# A nanobody loop against the helices of Unc-45 myosin chaperone A

A glutamate projected from a helix of the target, rodent Unc-45 myosin chaperone A, and formed hydrogen bonds with the backbone of a nanobody's CDR3 loop. All structures and outcomes described here were predicted by a model, not measured in an experiment.

Target sequence: MTASSAEQLRKEGNELFKCGDYEGALTAYTQALDLGATPQDRAVLHRNRAACHLKLEEYEKAETEASKAVLTLETGVPSPTSV

Starting nanobody: QVQLVESGGGLVQAGGSLRLSCAASGRTSSIKAMGWFRQAPGKEREIVGAINLEDGNTYYADSVRGRVTISRDYAQNTVYLQMNSLKPEDTAVYYCAAGPRPGWFLIRREKMYDYWGQGTQVTVSS

Numbering is sequential along each chain; residues numbered above 100 belong to the nanobody's CDR3, and all others named belong to the target. The glutamate was E12, held by the backbone of W104, F105 and L106. Nearby lay a hydrophobic surface including L9, L16 and C19, along with the acidic E15 and D21. Each mutant was made from and compared with the reference, meaning the best design so far.

## 1. R109->N + M112->R

R109 lay against L16 and G24 and formed a salt bridge with D21, while M112 covered L16 and C19. The mutant ranked far lower, so the starting design remained the reference. It could not be placed reliably on the target. Losing a charge pair and bringing charge onto a hydrophobic patch may both have contributed.

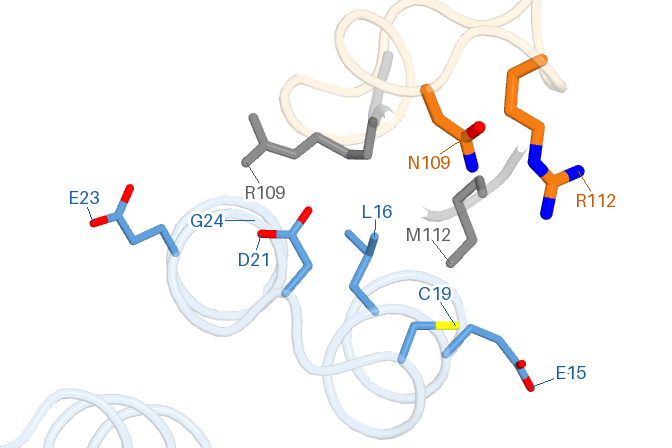
R109->N + M112->R near L16, C19, D21 and G24, with old side chains in gray, new ones in orange and target residues in blue. Only one of the repeated predictions is pictured each time, with dashes for its possible hydrogen bonds; only those that persist from model to model count as bonds in the text.

## 2. P102->A + W104->E

P102 had no consistent target contact; W104 touched M1 and L9 and bonded to E12 through its backbone. Computed binding went up, and this mutant became the reference. A102 made no steady contact either, and E104 kept only the backbone bond. The tryptophan's packing thus seemed dispensable, but the contacts did not explain the gain, and neither mutation could be credited alone.

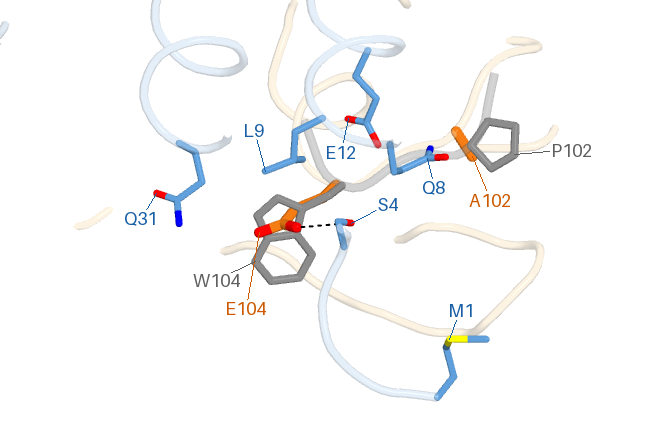
P102->A + W104->E, with target residues including M1, L9 and E12.

## 3. E104->L

E104 engaged the target only through its backbone bond to E12. With leucine, the modelled interface deteriorated, and glutamate was retained. L104 preserved the bond and added contact with L9, so extra packing was no guarantee of improvement. The position may have been exposed enough to prefer a polar side chain.

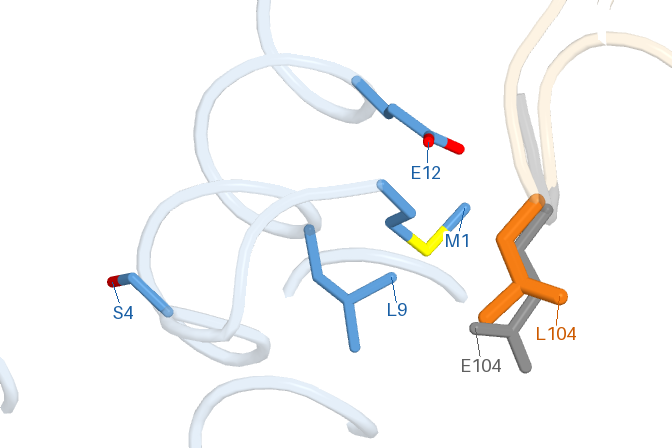
E104->L beside M1, S4, L9 and E12.

## 4. K111->Q

K111 rested on C19 and D21 and hydrogen-bonded to the backbone of G20. Computed binding fell sharply, leaving the reference unchanged. Q111 touched only D21. Shorter and uncharged, glutamine probably could not replace lysine's reach into this target loop.

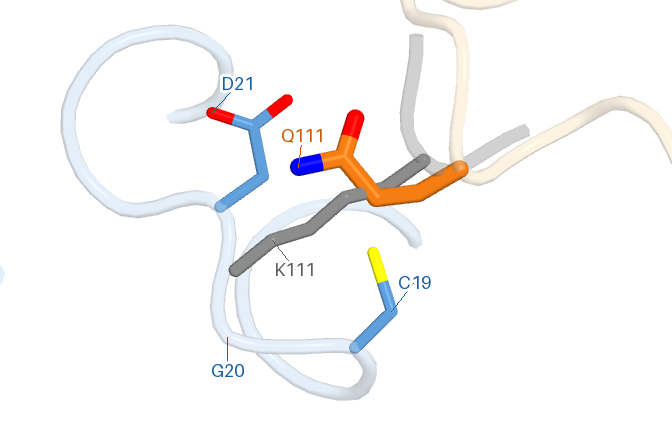
K111->Q beside C19, G20 and D21.

## 5. K111->Y

The same lysine, with its contacts to C19, G20 and D21, was replaced by an aromatic residue. This mutant ranked much lower and was set aside. Y111 touched C19 and D21 and hydrogen-bonded to D21, but the G20 bond disappeared. R109 also lost G24, and M112 lost L16 and C19, suggesting that the ring displaced its neighbours.

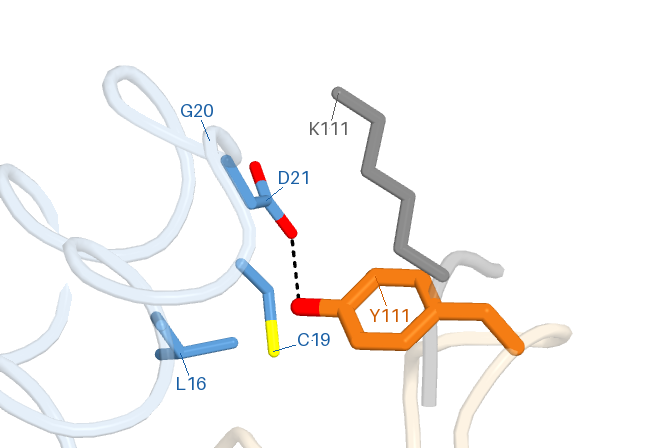
K111->Y with L16, C19, G20 and D21.

## 6. E104->D + R109->Q

E104 supplied a backbone bond to E12, and R109 paired with D21 while lying over L16 and G24. The combination was expected to reduce affinity greatly and was not kept. No dependable binding arrangement emerged. Loss of the salt bridge was a plausible cause, although the shorter acid at 104 could have mattered too.

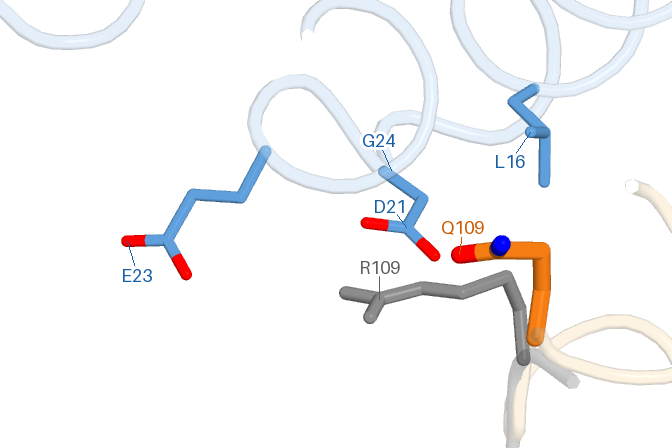
R109->Q overlaid on the reference's pose, near L16, D21 and G24.

## 7. G103->Y

G103 only grazed E12. The tyrosine mutant ranked far below the reference, so glycine stayed. Its position on the target was uncertain. Glycine allows backbone angles that other residues resist, and the loop may have needed that freedom just before the segment gripping E12.

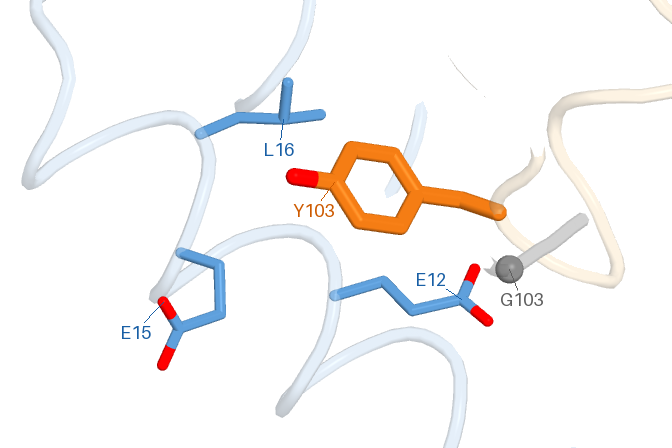
G103->Y near E12, E15 and L16.

## 8. L106->F

L106 nestled against E12 and L16, with its backbone bonded to E12. Computed binding dropped steeply, and the mutation was discarded. The model gave no trustworthy placement. A rigid ring was perhaps too bulky to fit while the backbone stayed close to the glutamate.

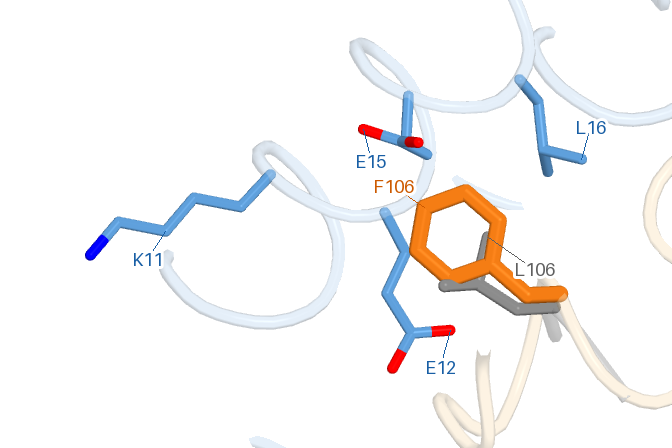
L106->F superimposed on the reference's pose, with K11, E12, E15 and L16.

## 9. E104->G

This mutation removed the side chain of E104, whose contact with E12 ran through the backbone. The mutant ranked lower and was dropped. The bond survived, but F105 gained L16 and G24 while losing Q31, and K111 left C19. Added flexibility may have let the loop settle differently.

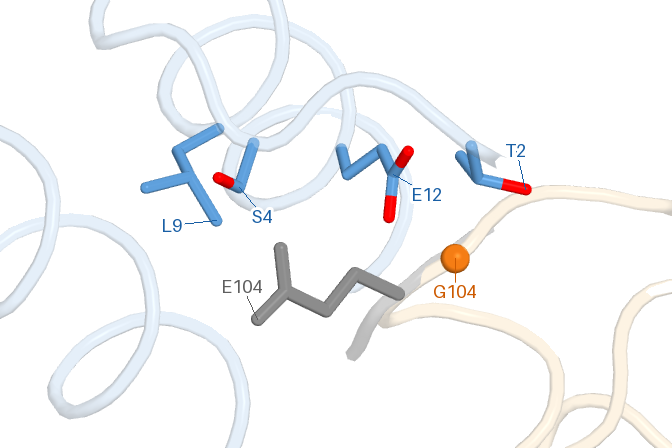
E104->G with T2, S4, L9 and E12.

## 10. G103->E

G103, in marginal contact with E12, was given an acidic side chain. A large reduction in affinity was predicted, and the reference stood. The complex could not be modelled with confidence. Repulsion from E12 was possible, but the similar result with neutral tyrosine pointed more toward limited space or backbone strain.

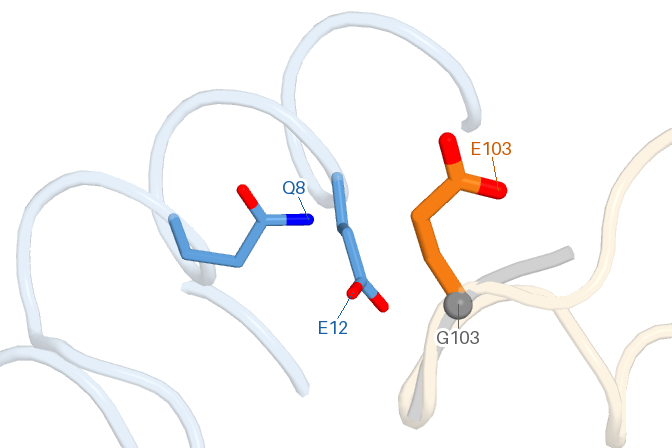
G103->E laid onto the reference's pose beside Q8 and E12.

## 11. R109->L

R109 combined packing against L16 and G24 with a salt bridge to D21. Leucine sent computed binding far down and was not adopted. No reliable pose was found. A hydrophobic side chain apparently could not substitute for arginine's flexible stem and charged tip.

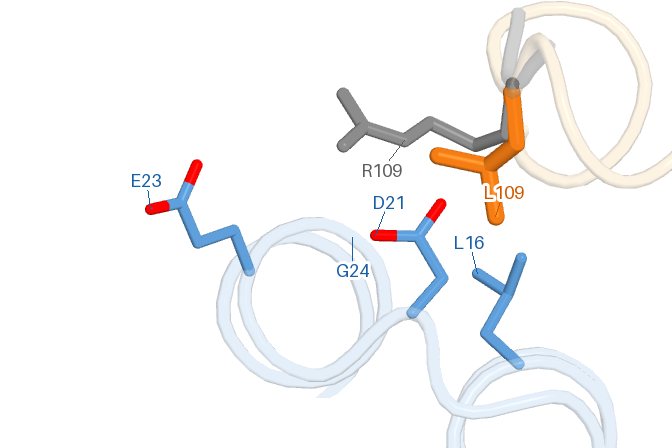
R109->L overlaid on the reference's pose, with L16, D21, E23 and G24.

## 12. G103->A + L106->N

G103 brushed E12, while L106 bonded to it and leaned on both E12 and L16. The pair ranked far lower, and neither mutation was carried forward. The binding geometry was unresolved. Even a methyl group might have strained position 103, or polar asparagine might have suited L16 poorly; these effects could not be separated.

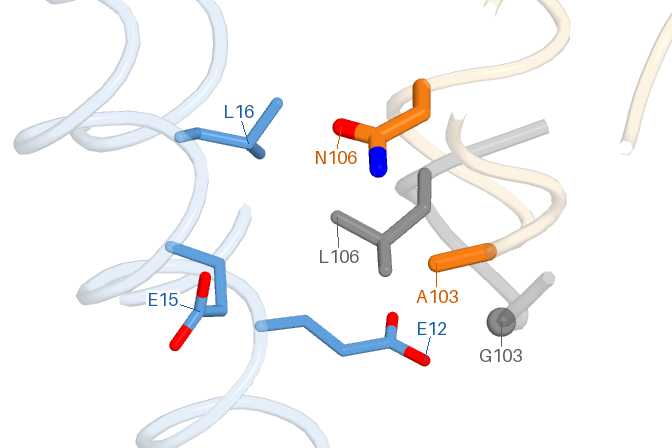
G103->A + L106->N near E12, E15 and L16.

## 13. R109->G

Here R109 gave up the side chain that reached L16, G24 and D21. Computed binding went down, and arginine remained. G109 scarcely reached L16 and D21, while K111 gained packing against G20. The missing salt bridge and packing probably explained the decline. It was milder than with leucine, hinting that an ill-fitting side chain cost more than none.

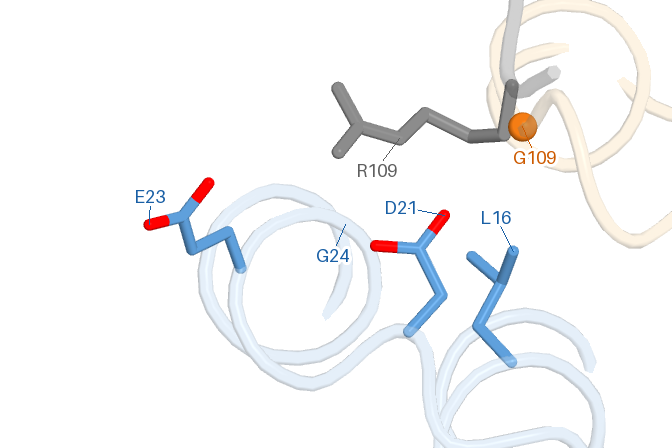
R109->G beside L16, D21, E23 and G24.

## 14. E104->D + L106->M

Both original residues bonded to E12 through their backbones, and L106 also pressed against E12 and L16. The modelled interface deteriorated severely, so the reference held. The bonds persisted, but M106 touched E12 and E15, leaving L16. That lost hydrophobic contact may have mattered, though D104 could have shared responsibility.

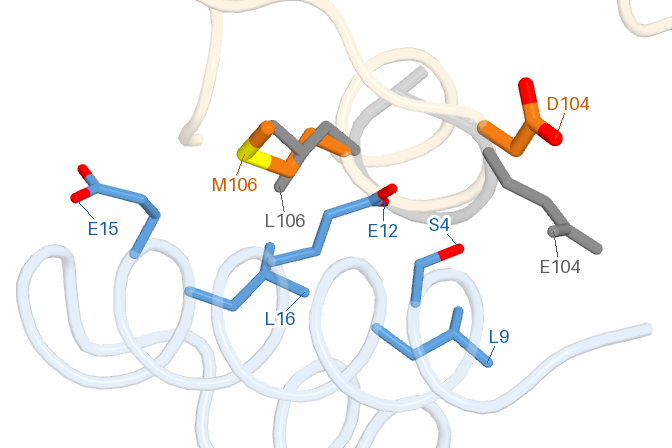
E104->D + L106->M with L9, E12, E15 and L16.

## 15. R109->V

Valine replaced the arginine that spanned L16, G24 and D21. The mutant ranked much lower and was rejected. As with leucine, no convincing placement emerged. Both branched residues removed the charge and may also have fitted awkwardly in a way that glycine avoided.

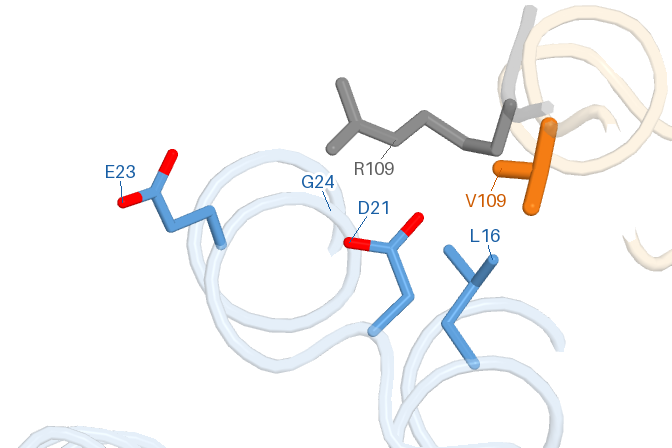
R109->V near L16, D21, E23 and G24.

## 16. F105->I

F105 sat among L9, T27, A28 and Q31, its backbone bonded to E12. The modelled interface improved, making this mutant the new reference. I105 exchanged Q31 for L16 and kept the other contacts. The compact aliphatic side chain probably fitted the hydrophobic surface between the helices better than the ring had.

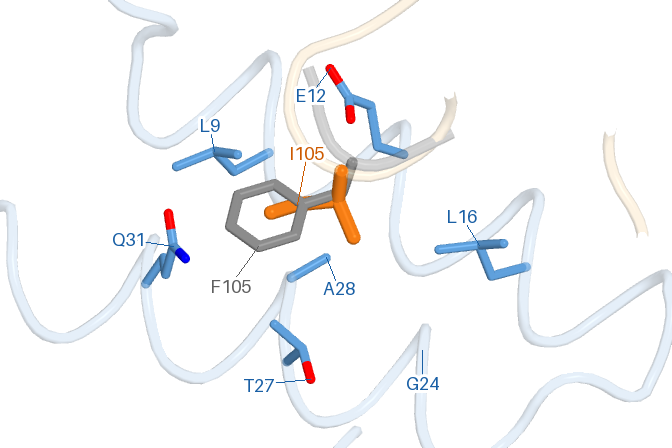
F105->I among L9, E12, L16, T27, A28 and Q31.

## 17. R101->D + K111->R

R101 formed a salt bridge with E15; in this reference, K111 touched C19 and bonded to the G20 backbone. Together, the mutations were expected to reduce affinity substantially and were left behind. D101 put negative charge beside E15. R111 contacted C19 and G20 and bonded to their backbones, while M112 lost C19. Charge repulsion was a likely cause, but it was not tested alone.

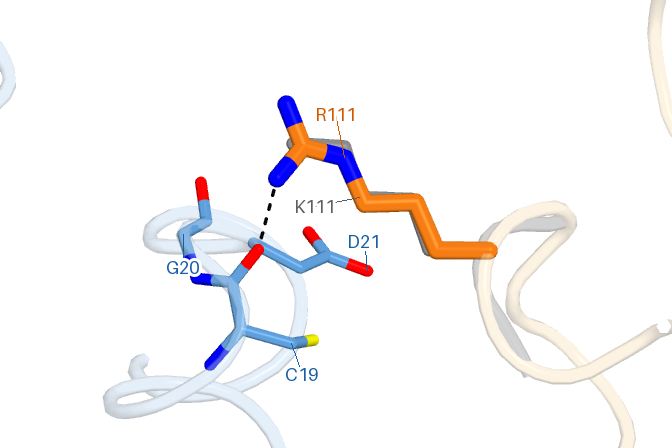
K111->R beside C19, G20 and D21.

## 18. I105->L + R108->P

I105 contacted L9, L16, T27 and A28 and bonded to E12, whereas R108 merely skimmed T27 and Q31. This mutant ranked far lower and did not replace the reference. Its pose was too uncertain to interpret. Proline may have distorted the loop, or leucine's different branching may have spoiled the fit.

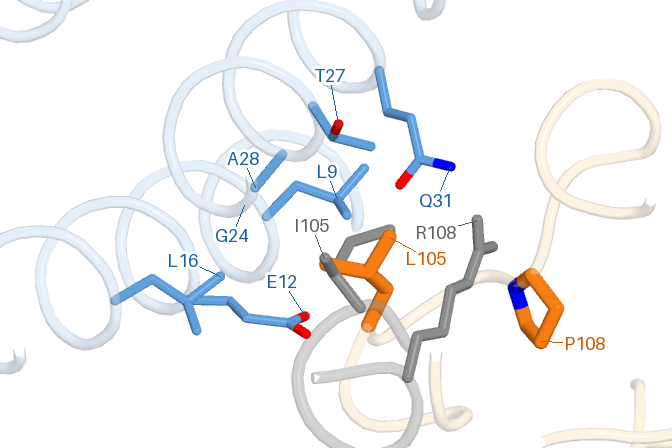
I105->L + R108->P with L9, L16, T27, A28 and Q31.

## The final design and what the target favored

The best design was mutant 16, which carried P102->A + W104->E + F105->I. It ranked far higher than the start, and its interface was predicted with confidence.

Final nanobody: QVQLVESGGGLVQAGGSLRLSCAASGRTSSIKAMGWFRQAPGKEREIVGAINLEDGNTYYADSVRGRVTISRDYAQNTVYLQMNSLKPEDTAVYYCAAGPRAGEILIRREKMYDYWGQGTQVTVSS

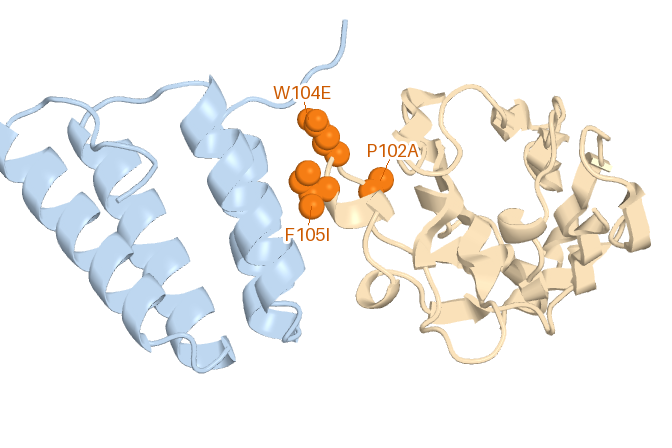
The final complex, with the target in pale blue, the nanobody in pale orange and side chains that differ from the start as orange spheres.

The predictions favored a CDR3 whose backbone at positions 104 to 106 gripped the target's E12, preceded by glycine at 103. Glutamate did better than leucine or glycine at 104, while alanine at 102 was never assessed alone. Aliphatic side chains suited the hydrophobic core of the site, with isoleucine at 105 among L9, L16, T27 and A28, and leucine at 106 against L16. Methionine at 112 covered L16 and C19.

Around that core, the predictions favored long, positive side chains: R101 by E15, R109 by D21 and K111 at the G20 backbone. The evidence for R101 and M112 was less direct, since both changed only in paired mutations. The model disfavored replacing G103, placing aromatic rings at 106 or 111, and removing the charge at 109 or 111, especially with branched hydrophobic residues at 109. An acid facing E15 and a proline at 108 also appeared best avoided, though neither was isolated.